Substitutions in a nanobody against a LysR-type helix-turn-helix protein

The surface covered by the binder was a largely helical face, with adjoining loops, of an HTH LysR-type domain-containing protein from Bacilli. The binder was a nanobody of 114 residues. All structures and effects on binding described here came from computation, and none from experiment.

Target sequence: MSLSKLEYFVSVAELSSFTQAAKRHYISQTAISQQIASLEKELSIKLFDRTVNPIKLTEAGAVFYKDVQAMLSQYQNAIKKRSISIKIKIAS

Starting nanobody sequence: QVQLVETGGGLVQPGGSLRLSCTASGFPVSSYAVTWYRQAPGKQRELVAVIYSIDGSTNYTDSVRGRFTISRDNTKNMVYLQMNSLKPEDTAVYYCNVAALNSWGQGTQVTVSS

Predicted complex (target, then binder):
Amino acid sequence: MSLSKLEYFVSVAELSSFTQAAKRHYISQTAISQQIASLEKELSIKLFDRTVNPIKLTEAGAVFYKDVQAMLSQYQNAIKKRSISIKIKIAS
Amino acid sequence: QVQLVETGGGLVQPGGSLRLSCTASGFPVSSYAVTWYRQAPGKQRELVAVIYSIDGSTNYTDSVRGRFTISRDNTKNMVYLQMNSLKPEDTAVYYCNVAALNSWGQGTQVTVSS
Repeated sequence: MSLSKLEYFVSVAELSSFTQAAKRHYISQTAISQQIASLEKELSIKLFDRTVNPIKLTEAGAVFYKDVQAMLSQYQNAIKKRSISIKIKIAS
Repeated sequence: QVQLVETGGGLVQPGGSLRLSCTASGFPVSSYAVTWYRQAPGKQRELVAVIYSIDGSTNYTDSVRGRFTISRDNTKNMVYLQMNSLKPEDTAVYYCNVAALNSWGQGTQVTVSS
């Protein structure tokens, strides 16, 4: 399970589009689609309903989105705290 | 209860400006990406602008880039679409949407006509 797969998942969920999420992450639509399919296989869950246009989260996908969004926010905060601490030490 | 309500549409001359508002209820707007879509008569609904949840970054479809600005006010739980330099091609019903919650507003009509 890579952080990149989770970031791709959040982007696809938020944009309802593999193509737009791929543009955001500077990868091909095929690559992001394969990464999401790999994530679904690892979890043994379908996260997206691909039978509708625009695509949407399944019920399980919506639950997973909420947890992943919270986790990624925490991770970004942790990185920012470390980066601020390093900058303060260098400037002193 | 999750709810989205769009306001601020109307009739405007070419070159004019409008600000659309999306009022969110039942969830904090800061925790989800919010997207503006539009649908012109006889056309499919298209993405216009997005403000992302985690980093607050924004993106726009090419036809509105530089003219439209999406923004968020977390204290009022609202998202805005500032539309400048409006063109007849911008005529559509505008919807705000939170895809992660399968939530749509009712839409607000924007008409750009002389």

Residues were numbered sequentially along each chain, without an antibody numbering scheme. Each candidate was made from the best design so far and compared with it.

When I54V/N102D was applied, predicted binding strengthened greatly. In CDR2, Ile54 had rested on the target's Leu72 and Gln76, and the smaller valine kept only Leu72. In CDR3, Asn102 had merely grazed target Lys56, whereas the negatively charged aspartate packed against it and formed a salt bridge. Binder Ser31 also gained a backbone hydrogen bond to target Tyr65. The charge pair was a plausible source of the gain, although neither substitution was tried alone. Both were carried forward.

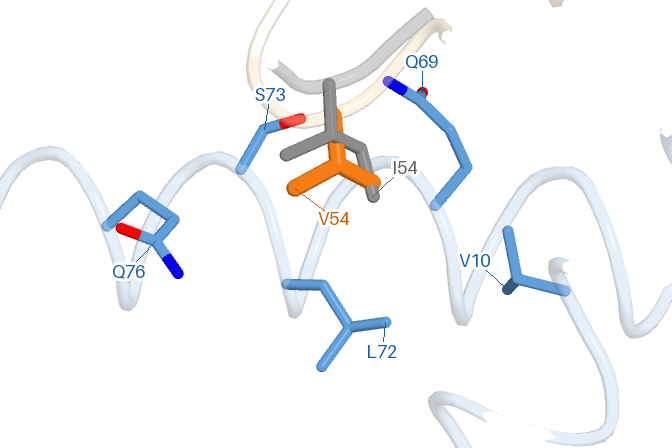
I54V is shown near target Leu72 and Gln76, with the old side chain in gray, the new one in orange and target residues in blue. Throughout, dashed lines are the polar contacts of just the one model drawn; the text goes by what most predictions agree on, which may be fewer bonds.

Y32K/Y52N was predicted to render the binder far less potent. Tyr32 in CDR1 had lain against target Tyr65, and Tyr52 in CDR2 against target Leu15 and Arg24. With lysine and asparagine in their places, the complex could not be modelled reliably. Losing both broad aromatic surfaces probably removed too much packing, and the pair was discarded.

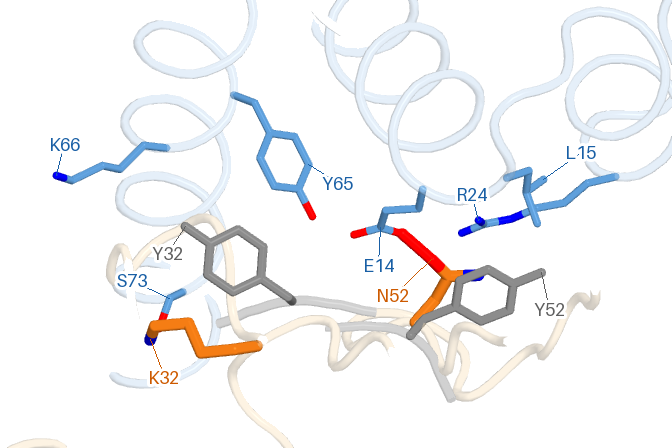
Y32K/Y52N is shown with target Leu15, Arg24, Tyr65 and Lys66.

The predicted outcome of A99P was a loss of binding. Both alanine and proline at this CDR3 position packed on target Glu14, so the contacts did not explain the result. Proline restricts the backbone and lacks an amide hydrogen, either of which may have suited the loop poorly here. Ala99 was retained.

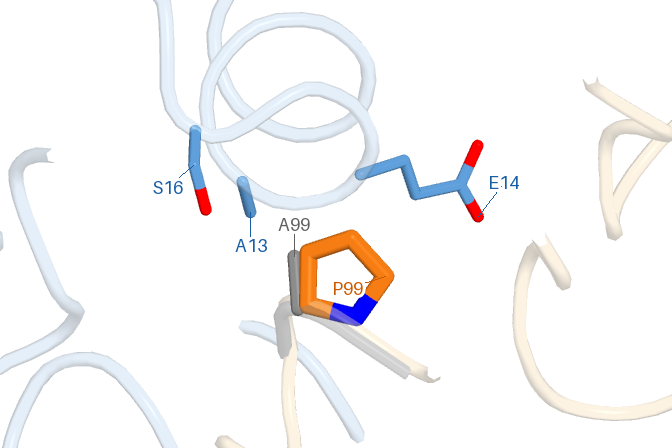
A99P is shown with target Ala13, Glu14 and Ser16.

For A33G, the computed effect on binding was positive. Ala33 in CDR1 had packed against target Glu14, whereas glycine made a backbone hydrogen bond to it. Binder Ser53 gained a backbone hydrogen bond to the same glutamate, while binder Val50 and Asp55 picked up packing on target Leu15 and Gln76, respectively. Removing the methyl group may have let the glutamate settle closer to the binder's main chain. Gly33 was kept.

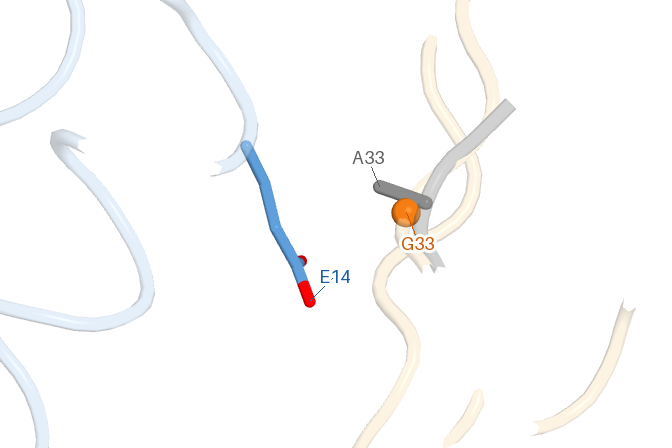
A33G is shown beside target Glu14.

The V34M/Y52F/A100P variant showed improved binding in the model. Neither valine nor methionine at position 34 of CDR1 touched the target consistently. Phe52 preserved the tyrosine's packing on target Leu15 and Arg24, suggesting that the hydroxyl was dispensable. In CDR3, Ala100 had contacted only target Tyr65, whereas proline also reached Glu14. Its ring may have filled that space and steadied the loop, but its share of the gain could not be isolated. All three substitutions were carried forward.

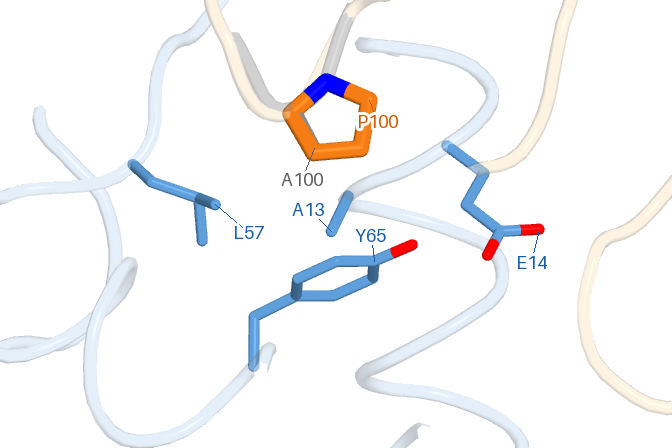
A100P is shown with target Ala13, Glu14, Leu57 and Tyr65.

With Y32L/F52W/S53R applied, binding was expected to weaken sharply, and no dependable binding arrangement emerged. Binder Ser53 had been hydrogen bonded to target Glu14 and Gln69, in a site that the much longer arginine may have crowded. Leucine also removed the ring facing target Tyr65, and tryptophan enlarged the one against target Leu15 and Arg24. Any of these could have contributed, and none was kept.

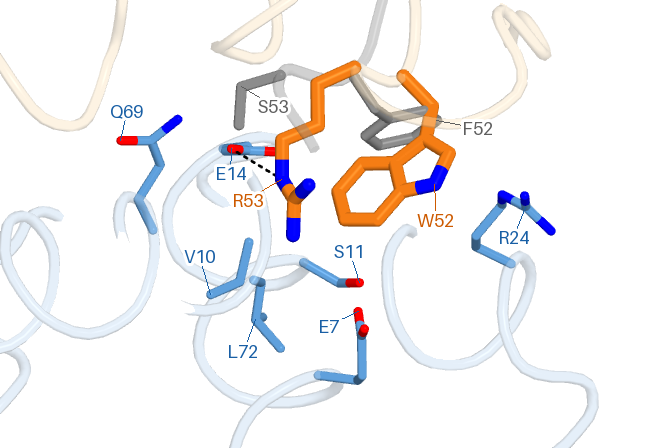
F52W and S53R are shown with target Glu14, Arg24 and Gln69.

P100K was predicted to leave the binder much less potent. Lysine kept the proline's contact with target Tyr65 but lost that with Glu14, forming no salt bridge despite its opposite charge. Binder Ser53 also lost its hydrogen bond to target Gln69. Because this substitution stood alone, it suggested that the site suited a compact, nonpolar residue better than a long, charged one. Pro100 stayed.

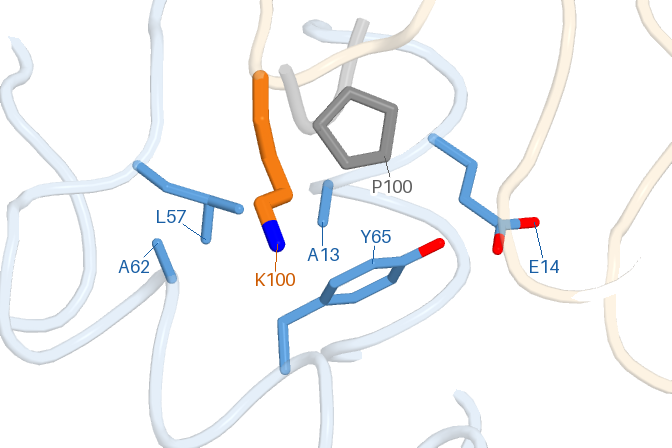
P100K is shown with target Glu14, Leu57 and Tyr65.

The modelled outcome of S30R/G33S was a large loss of binding, with no trustworthy placement of the nanobody. Ser30 in CDR1 had only brushed target Gln69, while Gly33 had bonded to target Glu14 through its backbone. Restoring a side chain at position 33 may have disturbed that close approach, but alanine had been tolerated there, and the bulky arginine could also have been responsible. Both were dropped.

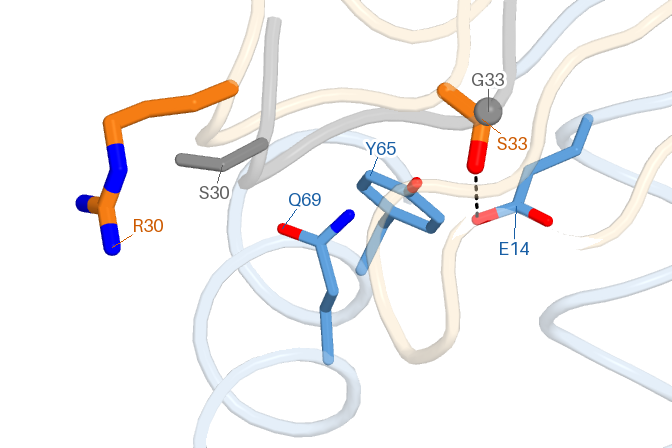
S30R/G33S is shown with target Glu14, Tyr65 and Gln69.

For T35K/F52G/S53D, the computed effect on binding was strongly negative, and the binder's position was left uncertain. Thr35 in CDR1 had lain at the fringe of target Glu14, leaving perhaps little room for lysine. Glycine removed the ring that had covered target Leu15 and Arg24. Aspartate put a negative charge where Ser53 had bonded to Glu14, which would be expected to repel it. The candidate was set aside.

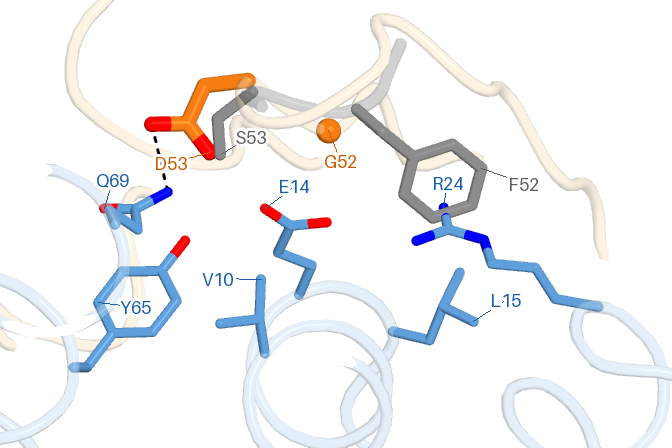
F52G and S53D are shown with target Glu14, Leu15, Arg24 and Gln69.

The G33K/V54F variant showed greatly reduced predicted binding, and the nanobody shifted on the target. Lys33 packed on target Glu14 and bonded to its backbone, replacing the bond made by the glycine's own backbone. Val54 had by then been touching target Leu72 and Gln76, but phenylalanine lay on Ser11, Glu14, Leu15 and Arg24 instead. Despite some new contacts, binder Val50, Phe52 and Ser53 lost their packing on target Leu15, Arg24 and Gln69, respectively. The added bulk probably displaced the loops, and neither substitution was retained.

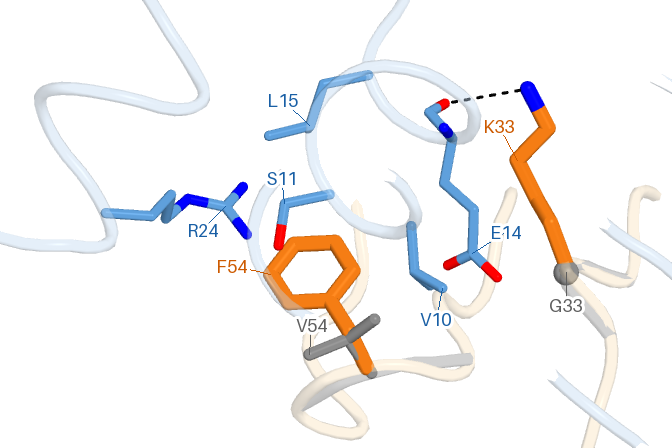
G33K/V54F is shown with target Ser11, Glu14, Leu15 and Arg24, with the old binder laid onto the new pose.

When Y32H/V54P was applied, modelled binding weakened greatly, and the nanobody again moved. His32 bonded to target Ser4 instead of packing on Tyr65, and Pro54 left target Leu72 and Gln76 for glancing contact with Ser28 and Ala31. Binder Ser53 lost a hydrogen bond to target Glu14 and its packing on Gln69, and binder Asp55 lost its salt bridge with target Arg24. Proline may have distorted CDR2, or the smaller, more polar histidine may have anchored CDR1 poorly. Both were rejected.

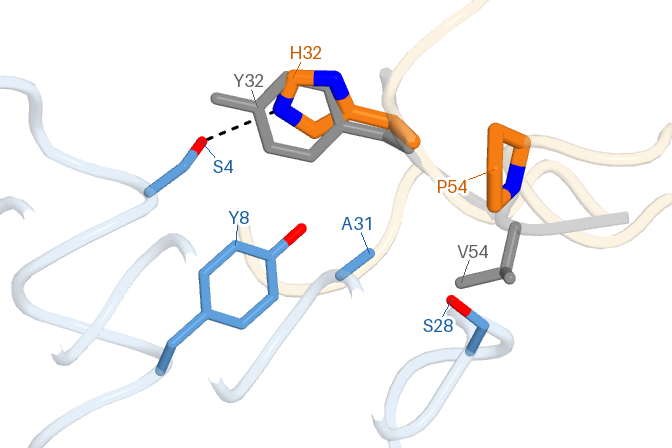
Y32H/V54P is shown with target Ser4, Ser28 and Ala31, with the old binder laid onto the new pose.

F52Y/A99D was expected to render the binder far less potent, and it gave no credible complex. Tyrosine at position 52 had packed on target Leu15 and Arg24 in earlier designs, which made the aspartate the likelier cause. It placed a carboxylate where Ala99 had touched the similarly charged target Glu14. The pair was not kept.

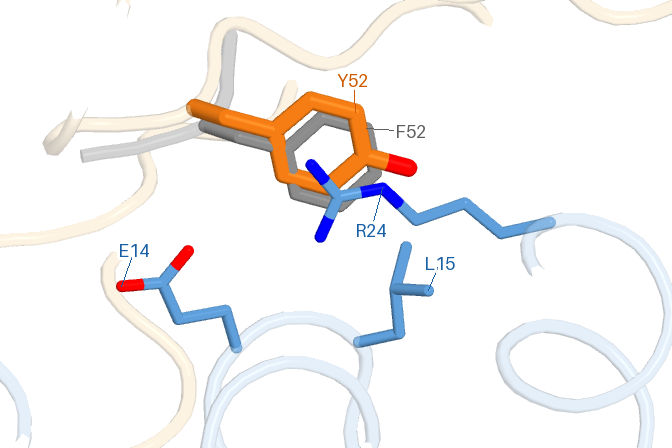
F52Y is shown with target Glu14, Leu15 and Arg24, with the variant laid onto the earlier design's pose.

The predicted outcome of F52L/A99M was a severe loss of binding, with the docking unresolved. Leucine remained hydrophobic but lacked the flat face that Phe52 had presented to target Leu15 and Arg24. Methionine may have been too long for the space Ala99 had occupied beside target Glu14. The effects could not be separated, and both substitutions were discarded.

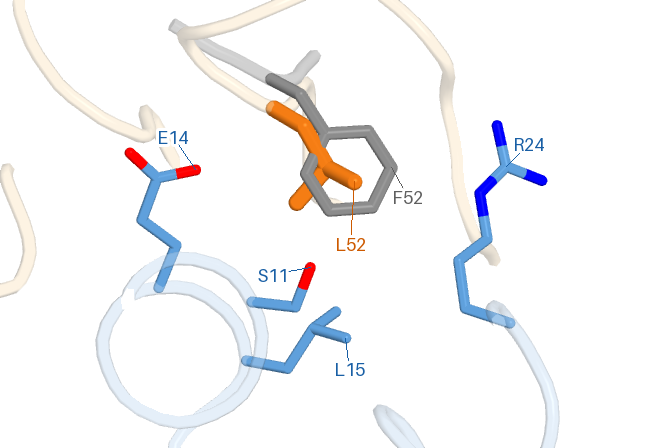
F52L is shown with target Glu14, Leu15 and Arg24.

For F52Y/V54I/P100V, the computed effect on binding was negative. Tyr52 kept the packing on target Leu15 and Arg24. Ile54 retained target Leu72 and exchanged Gln76 for Val10 and Gln69. Val100 added target Ala13 and Leu57 to the proline's contacts, and binder Ser31 bonded through its backbone to target Tyr65. These broader contacts did not account for the decline, although losing the proline's rigidity may have mattered. The best design so far was unchanged.

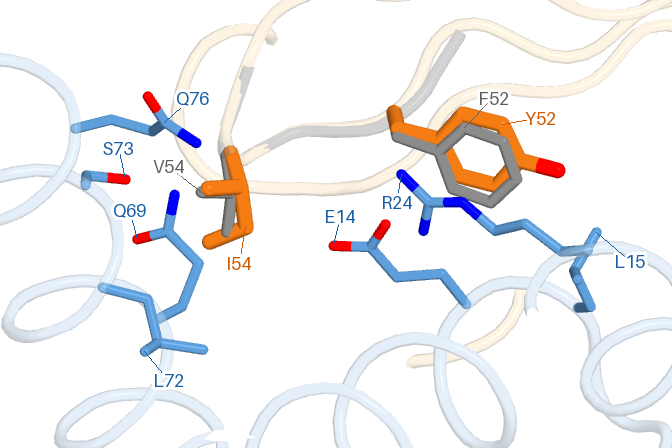
F52Y and V54I are shown with target Leu15, Arg24, Gln69, Leu72 and Gln76.

The Y32F variant showed essentially unchanged predicted binding. Phenylalanine packed on target Tyr65, as tyrosine had, and also touched Lys66. The ring therefore appeared sufficient at this position without its hydroxyl. With no clear advantage to the change, Tyr32 was retained.

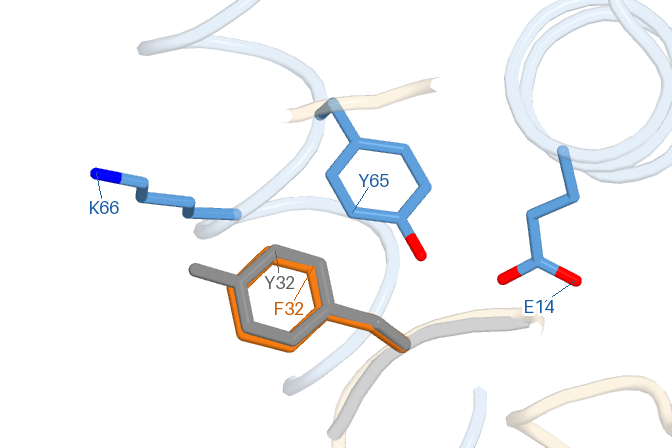
Y32F is shown with target Glu14, Tyr65 and Lys66.

With S53A/S57T/P100L applied, binding was expected to weaken markedly, and no reliable pose was found. Alanine removed the hydroxyl through which Ser53 could bond to target Glu14 and Gln69. Threonine added a branch where Ser57 in CDR2 had bonded to target Arg24, and leucine replaced the compact proline against target Glu14 and Tyr65. Lost hydrogen bonding and crowding were both plausible causes, and none of the substitutions was kept.

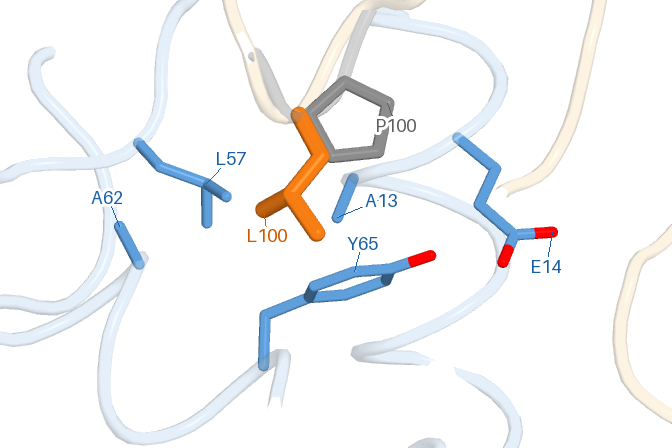
P100L is shown with target Glu14, Leu57 and Tyr65, with the variant laid onto the earlier design's pose.

The best design overall carried A33G/V34M/Y52F/I54V/A100P/N102D. Its interface was modelled with confidence, and it was predicted to bind far better than the starting nanobody.

Final nanobody sequence: QVQLVETGGGLVQPGGSLRLSCTASGFPVSSYGMTWYRQAPGKQRELVAVIFSVDGSTNYTDSVRGRFTISRDNTKNMVYLQMNSLKPEDTAVYYCNVAPLDSWGQGTQVTVSS

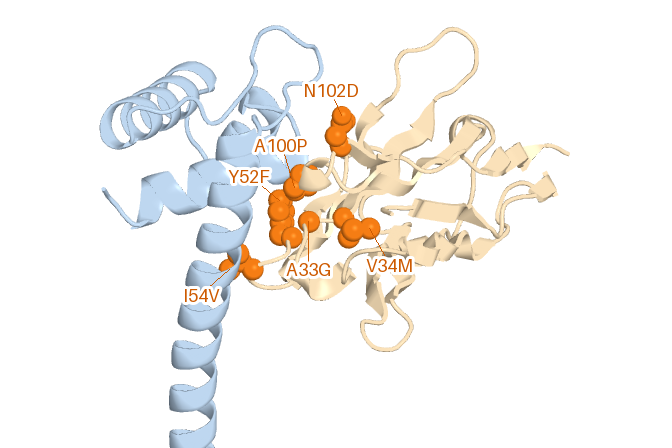
The final complex is shown with the target in pale blue, the binder in pale orange and the side chains that differ from the start as orange spheres.

Overall, the predictions favored a close fit of small residues around target Glu14: glycine at binder position 33 and serine at 53 for hydrogen bonding, and alanine at 99 and proline at 100 for packing. Around this center they favored tyrosine or phenylalanine at 32 against target Tyr65, an aromatic ring at 52 against target Leu15 and Arg24, and valines at 50 and 54 against target Leu15 and Leu72. The preferred design also met the target's positive charges, with Asp55 and Ser57 at Arg24 and Asp102 at Lys56.

The predictions disfavored proline at binder position 99 and lysine at 100, each tested alone. Evidence from combined substitutions, and thus less certain, also argued against bulky or charged side chains near target Glu14, a large ring or proline at 54, and departures from tyrosine or phenylalanine at 32 and 52.